The target is Large ribosomal subunit protein bL12 C-terminal domain-containing protein.

Target sequence: MEGEYFALVCDGVPILVVLTDTGPNLLEAVKVVSRHTGLSLWHSKLLLGDLPATLLDDVTGDRAERLITDLRTVGAAAEIRYR

Starting minibinder sequence: SELVVEVPVDDAVLLLDEAIDKAERELGAGPLLVTMEIVATGKTIGPGIISDPKNAEEERTRIMDSFERKLRAELEADENGTLKGSLIRITVAN

Structure prediction before any mutation:
């Protein structure tokens, strides 16, 4: 299912961003998550205490890539998943 | 007895949680009184009280949510930008 046609059909498929590793700097990862999700810092920290954690649901690829990029700069790891 | 730290405003909420954890380890049994002070203005947030070990997680969540909301409101009301460079003095005492 990896052909060019499949890629075009999947443009409308909901995208998830899932955090798999908070990395060595939890405080900075929590700040990144809070900024991108709108959750409070405290609730973002609670969310990151239960991995894997869905950070964004039904978002654009651009928004997903920005979050993943910011997480990588602080040593965290997240991935895109499709529902 | 008490634990006092001064931290940058941007880190205050998450370091409040760590300060409470540290105070629980270092100050022994008993209720903890939690306060933040905005050093630039002298304005205080709190006190919050953690009094019951069986309900400490709920009490901590309530304090964390309340203090974060109030600090954010102070930052949003800061027309002159005075608070950007401020330190926050966190005190946890018993």
């Amino acid at each position: 299912m990896e052909g060019e046609y499949f890629a075009l059909v999947c443009d409308g498929v909901p995208i998830l961003v899932v955090l798999t590793d908070t990395g060595p700097n939890l405080l900075e990862a929590v700040k990144v998550v809070s900024r991108h999700t709108g959750l409070s810092l405290w609730h973002s920290k609670l969310l990151l205490g239960d991995l894997p954690a869905t950070l964004l649901d039904d978002v654009t690829g651009d928004r997903a890539e920005r979050l993943i990029t910011d997480l990588r700069t602080v040593g965290a790891a997240a991935e895109i998943r499709y529902r | 007895s008490e634990l006092v730290v001064e931290v940058p405003v941007d880190d205050a909420v998450l370091l409040l949680d760590e300060a409470i954890d540290k105070a629980e380890r270092e100050l022994g049994a008993g209720p903890l009184l939690v306060t933040m002070e905005i050093v630039a203005t002298g304005k205080t947030i709190g006190p919050g009280i953690i009094s019951d070990p069986k309900n400490a997680e709920e009490e901590r969540t309530r304090i964390m949510d309340s203090f974060e909301r109030k600090l954010r409101a102070e930052l949003e009301a800061d027309e002159n930008g005075t608070l950007k460079g401020s330190l926050i003095r966190i005190t946890v005492a018993n």

All structures and outcomes here are computed predictions, and none has been measured in an experiment.

## Position 75

What does L75D do to the binder, whose L75 sits in helix 2 without lasting target contact? The candidate ranks about the same, and the starting design remains the parent sequence. Aspartate makes no steady contact either, which probably explains the indifference.

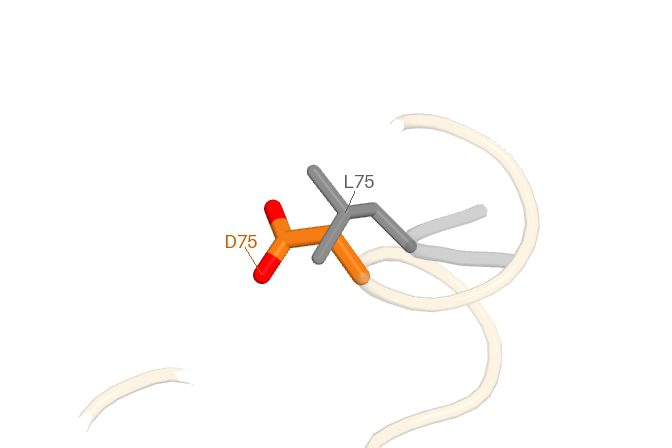
L75D has no target residue near enough to draw; close-ups show old side chains in gray, new ones in orange and target residues in blue. Dashes in these pictures mark polar contacts in a single prediction; the discussion ignores those that don't recur across predictions.

## Three aromatics and an alanine

How does L14Y/L15F/M64F/E68A fare? In binder helix 1, L14 rests against target L27, V30, L41 and K45, while L15 grazes L27. In helix 2, M64 lies on target W42, and E68 touches target S40 and L41 and hydrogen-bonds to the backbone of L41 and W42.

The modelled interface deteriorates, and no reliable pose emerges. Crowding by the rings or loss of the backbone bonds could be responsible.

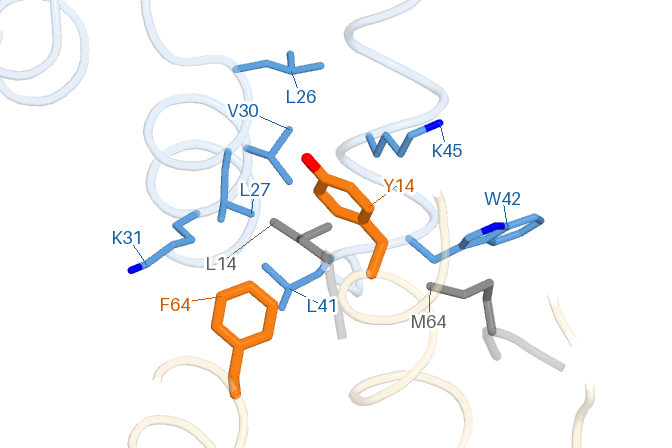
L14Y and M64F with target L27, V30, L41, W42 and K45.

## Alanine at 60

What happens with R60A, which shortens a helix 2 arginine lying against target W42? The replacement is expected to hurt. Alanine has no steady contact, probably because it cannot reach the tryptophan ring.

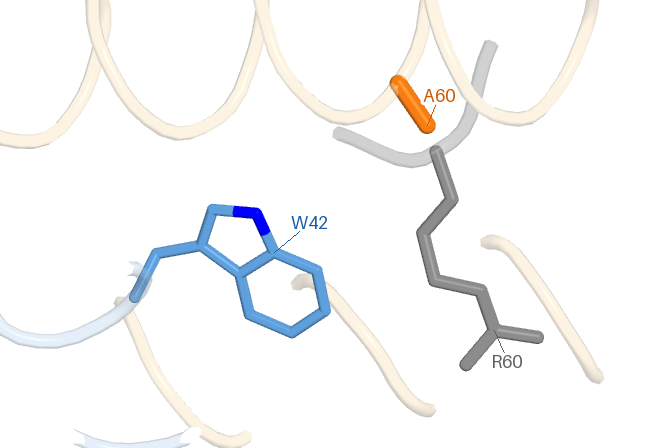
R60A with target W42.

## Glutamate at 13

Binder V13, in helix 1, nestles against target L41, so what does V13E do? It ranks far worse, with no dependable pose. A charge pressed against leucine would likely give up water without gaining a polar partner.

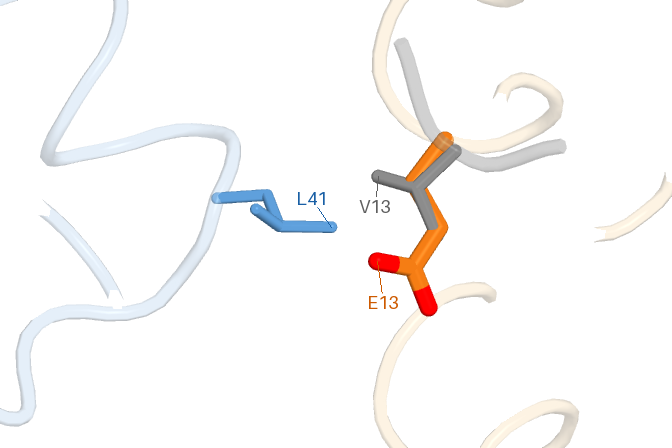
V13E with target L41.

## Helix 2 and strand 5

What comes of R60W/R62K/D65M/I88V? Binder R60 touches target W42, and D65 hydrogen-bonds to target H43. Neither R62 in helix 2 nor I88 in strand 5 has a steady contact.

The modelled interaction gets stronger, and this becomes the parent sequence. W60 lies against target W42, M65 spreads over target S40, W42 and H43, and K62 and V88 stay out of contact. Binder D11 now touches target L27, and L14 adds contact with target K31 and a backbone hydrogen bond to K45, though binder T61 loses its hydrogen bond to W42. More nonpolar cover around W42 may help, but the four replacements share the credit.

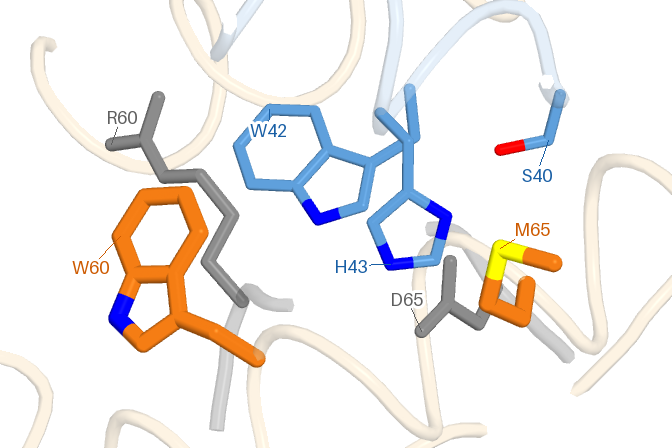
D65M and R60W with target S40, W42 and H43.

## Aspartate at 65

What if M65D returns aspartate to the position now covering target S40, W42 and H43? The rank is essentially unchanged, so M65 stays. D65 hydrogen-bonds to target S40, while binder E68 loses its bond to the target W42 backbone. Methionine alone therefore seems unlikely to explain the previous gain.

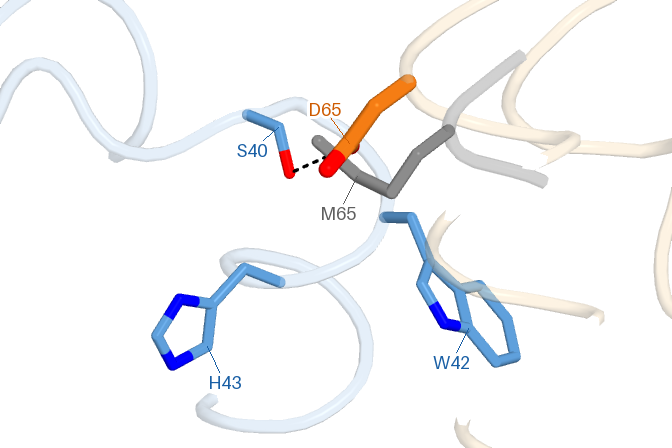
M65D with target S40, W42 and H43.

## Two lysines and two nonpolar swaps

How does the binder respond to L14F/M64K/M65L/E68K? L14 sits among target L27, V30, K31, L41 and K45, while M64, M65 and E68 cover the target stretch from S40 to H43.

The candidate is far inferior by the score and cannot be placed confidently. Lysine cannot accept backbone hydrogen bonds as E68 does, though any of the four replacements could contribute.

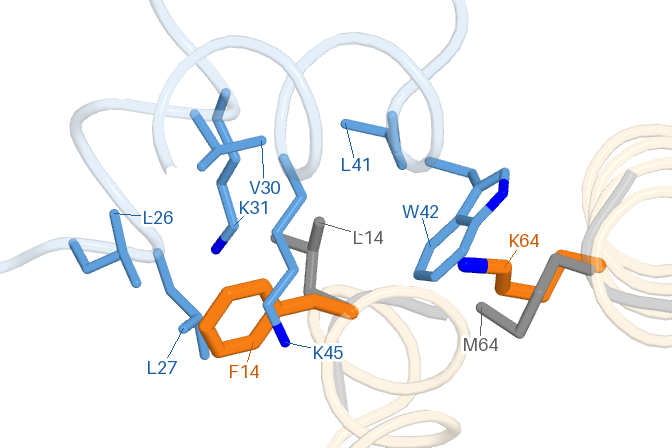
L14F and M64K, laid onto the parent's pose, with target L27, V30, L41, W42 and K45.

## A loop position

What does N55R do in a binder loop with no steady target contact? The modelled interface improves, and R55 joins the parent sequence. The arginine makes no lasting contact itself, but binder T61 now touches target W42 and regains its hydrogen bond. The effect seems indirect, perhaps through the positioning of helix 2.

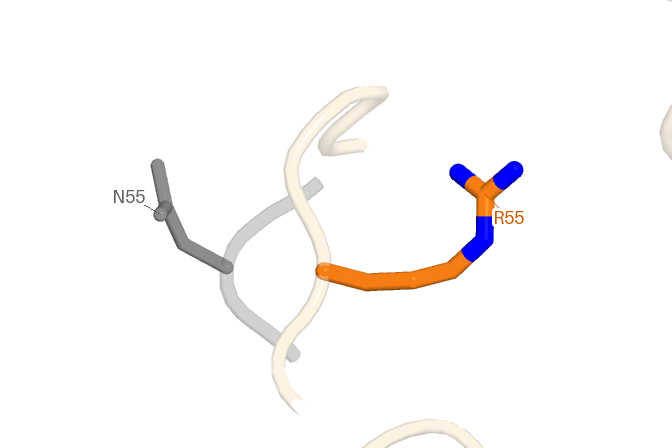
N55R, with no target residue near enough to draw.

## Leucine at 64

Does M64L matter, exchanging one nonpolar side chain for another against target W42? The modelled interaction gets much weaker. Leucine still touches W42, but binder W60 loses that contact and M65 loses target S40. Methionine's long, unbranched shape may let its neighbours settle into place.

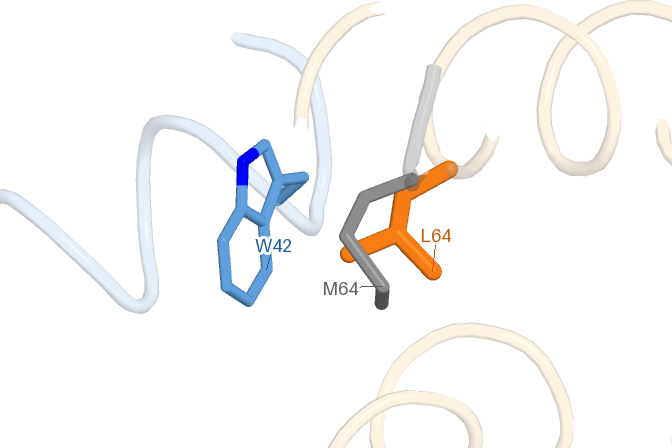
M64L with target W42.

## Asparagine at 10

Binder D10, in helix 1, only brushes target K31, so what follows from D10N? The candidate ranks worse. Asparagine brushes K31 too, leaving the contacts uninformative. Lost charge attraction to the lysine is a plausible cause.

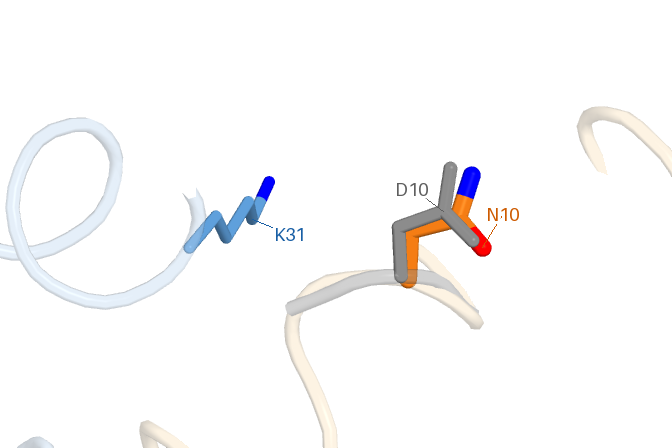
D10N with target K31.

## Three acids and a leucine

What is the effect of D10I/L15F/E18Q/E68Q? Binder D10 skims target K31, L15 now leans on target L27, E18 in helix 1 forms a salt bridge with target K45, and E68 holds the target backbone at L41 and W42.

Together they are expected to hurt badly, and the pose becomes uncertain. Removing three negative charges beside a lysine-bearing surface may be costly, as may the added bulk at 15.

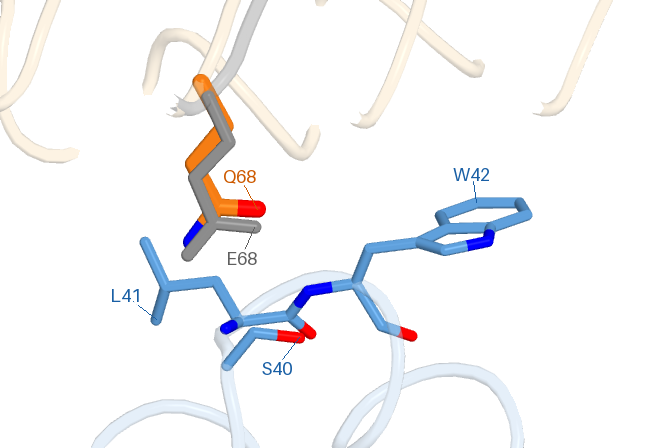
E68Q, laid onto the parent's pose, with target S40, L41 and W42.

## Positions 10, 13, 14 and 68

Where does D10Y/V13M/L14K/E68D lead? Binder D10 lies near target K31, V13 and L14 share target L41, and E68 bonds to the target backbone. L14 also touches target L27, V30, K31 and K45.

The modelled interface deteriorates sharply, leaving no trustworthy pose. One suspect is the lysine at 14, which would put positive charge among nonpolar residues and two target lysines.

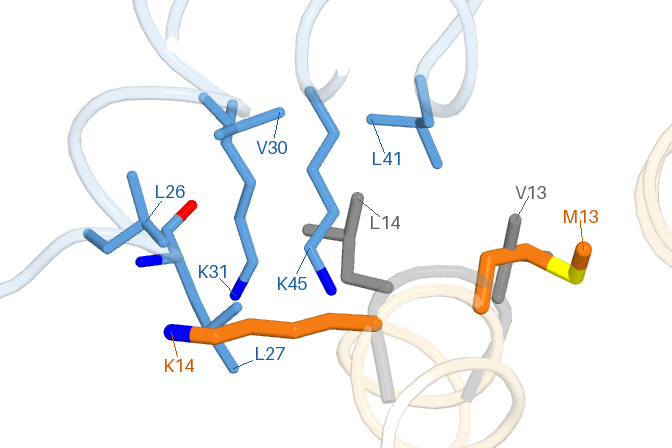
L14K and V13M, laid onto the parent's pose, with target L27, V30, K31, L41 and K45.

## Leucine at 18

What does E18L do where the binder forms a salt bridge with target K45? The result is inferior by the score. Leucine makes only glancing contact with K45, which suggests that the charge pairing is what counts here.

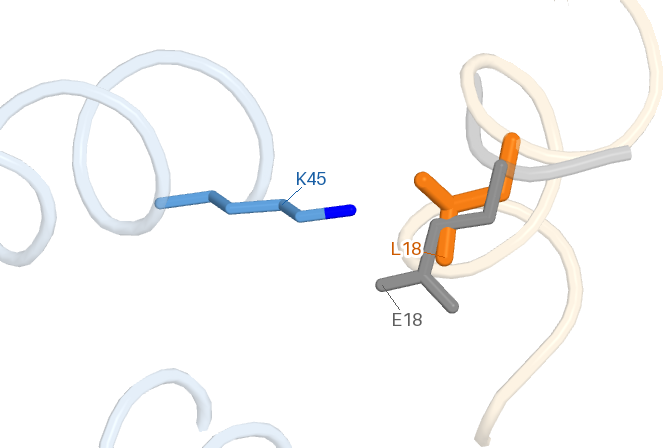
E18L with target K45.

## Around L41 and W42 of the target

How about V13L/L15M/D17T/W60L? Binder V13 touches target L41, and L15 touches target L27. D17 in helix 1 and W60 both meet target W42, and D17 also pairs with target K45.

This candidate ranks much worse and has no convincing pose. Threonine cannot keep the salt bridge, but the three nonpolar swaps may also disturb the fit.

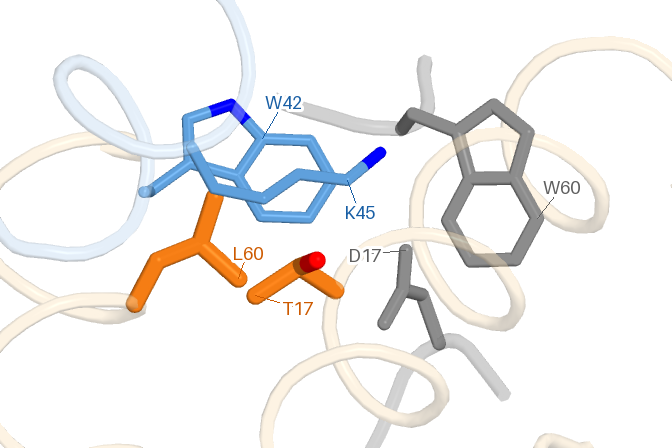
D17T and W60L with target W42 and K45.

## Aspartate at 68

What happens when E68D keeps the charge but shortens the side chain that bonds to the backbone of target L41 and W42? The modelled interaction gets far weaker, and confidence in the pose is lost. Glutamate's extra carbon probably lets its carboxylate reach the backbone NH groups. Losing that anchor could also help explain the earlier candidates altered at 68.

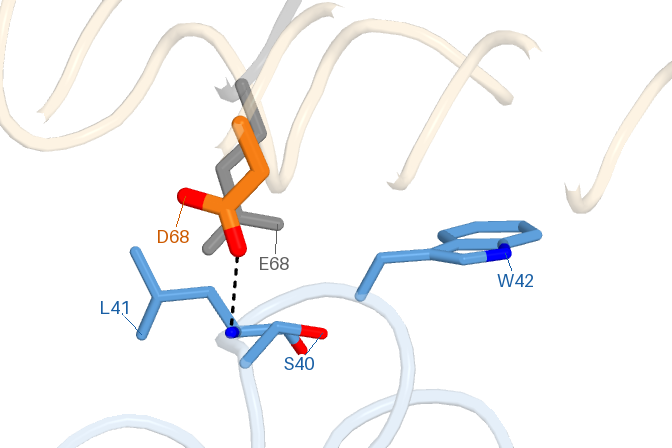
E68D with target S40, L41 and W42.

## Positions 17, 60, 64 and 89

What does D17E/W60I/M64A/R89Y bring? Binder D17, W60 and M64 all touch target W42, with D17 also bridging to target K45. R89, in strand 5, has no steady contact.

The modelled interface deteriorates greatly. E17 keeps the salt bridge but leaves W42, I60 hardly reaches the ring, A64 still touches it, and Y89 stays out of contact. Binder V13 loses target L41, and L14 loses target K31 and its backbone bond to K45. Thinner cover on W42 may loosen both helices.

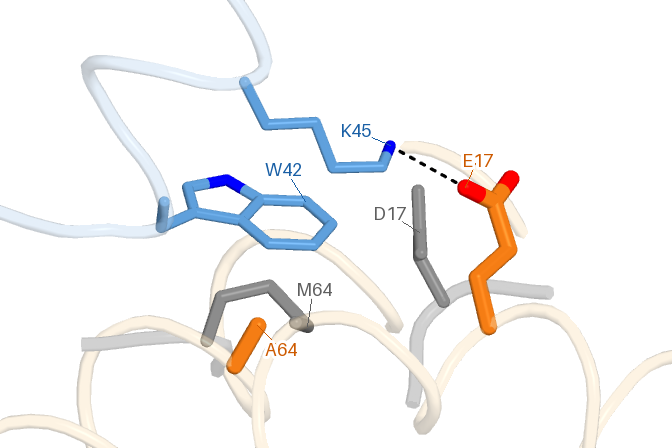
D17E and M64A with target W42 and K45.

## Aspartate at 61

Binder T61, in helix 2, touches and hydrogen-bonds to target W42, so how does T61D fare? It is expected to help and enters the parent sequence. D61 instead touches and hydrogen-bonds to target H43, while binder W60 loses contact with W42. A carboxylate is a good partner for histidine, which may outweigh the lost contacts.

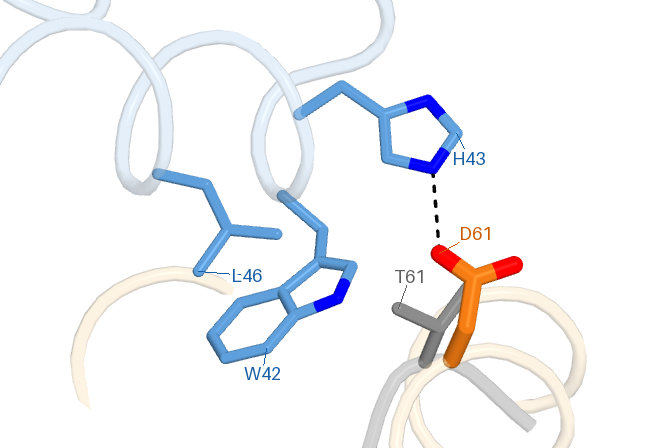
T61D with target W42, H43 and L46.

## Two phenylalanines, a glycine and a glutamate

What results from L14F/E18F/D61G/M65E? Binder L14 fills the patch around target L27, V30 and L41, E18 pairs with target K45, D61 bonds to target H43, and M65 covers target S40, W42 and H43.

The candidate is much inferior by the score, without a settled pose. Two polar links are removed, and glycine may destabilize helix 2, but the causes cannot be separated.

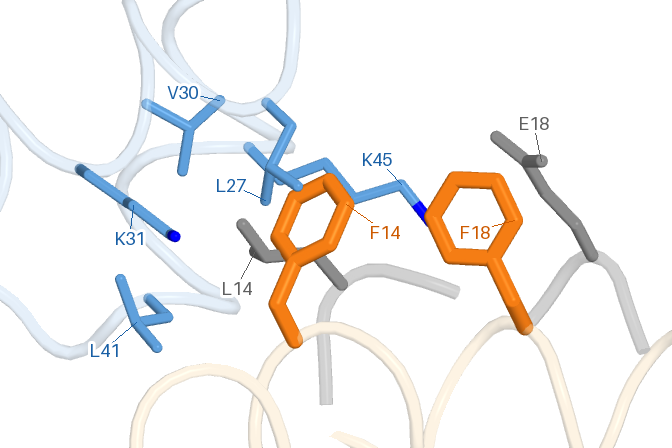
L14F and E18F with target L27, V30, K31, L41 and K45.

## Positions 15, 17, 65 and 68

How does L15Q/D17Q/M65I/E68W turn out? Binder L15 rests on target L27, D17 meets target W42 and K45, M65 spans target S40 to H43, and E68 grips the target backbone.

It ranks far worse, with no reliable placement. Tryptophan cannot mimic the carboxylate at 68, and glutamine forfeits the salt bridge at 17, both plausible contributors.

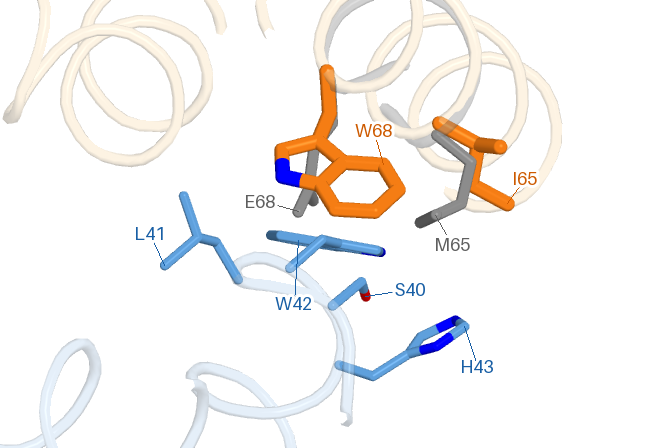
E68W and M65I, laid onto the parent's pose, with target S40, L41, W42 and H43.

## What this target wants

The best design carries N55R/R60W/T61D/R62K/D65M/I88V. It ranks far better than the start, and its interface is predicted with confidence.

Final sequence: SELVVEVPVDDAVLLLDEAIDKAERELGAGPLLVTMEIVATGKTIGPGIISDPKRAEEEWDKIMMSFERKLRAELEADENGTLKGSLVRITVAN

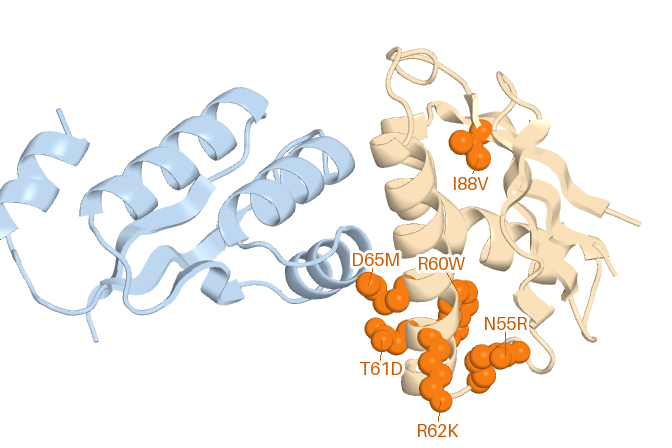
The final complex, with the target pale blue, the binder pale orange and side chains that differ from the start as orange spheres.

The predictions favor a nonpolar centre bordered by acids. On binder helix 1, V13, L14 and L15 cover the patch around target L27, V30 and L41. Charge at 13 is disfavored, and every candidate altering 14 or 15 ranks worse, though always with other replacements present. Binder D11, D17 and E18 form salt bridges with target K31 and K45, and single replacements support keeping the acids at 10 and 18.

On binder helix 2, the predictions favor glutamate at 68 for the backbone of target L41 and W42, methionine at 64 against W42, and aspartate at 61 for target H43. Position 65 accepts methionine or aspartate. Arginine outranks alanine at 60, although the final W60 has no steady contact, and arginine at 55 seems to help indirectly.

Above all, the predictions argue against shortening E68, putting leucine in place of M64 or placing an acid at 13: each alone is expected to weaken binding greatly.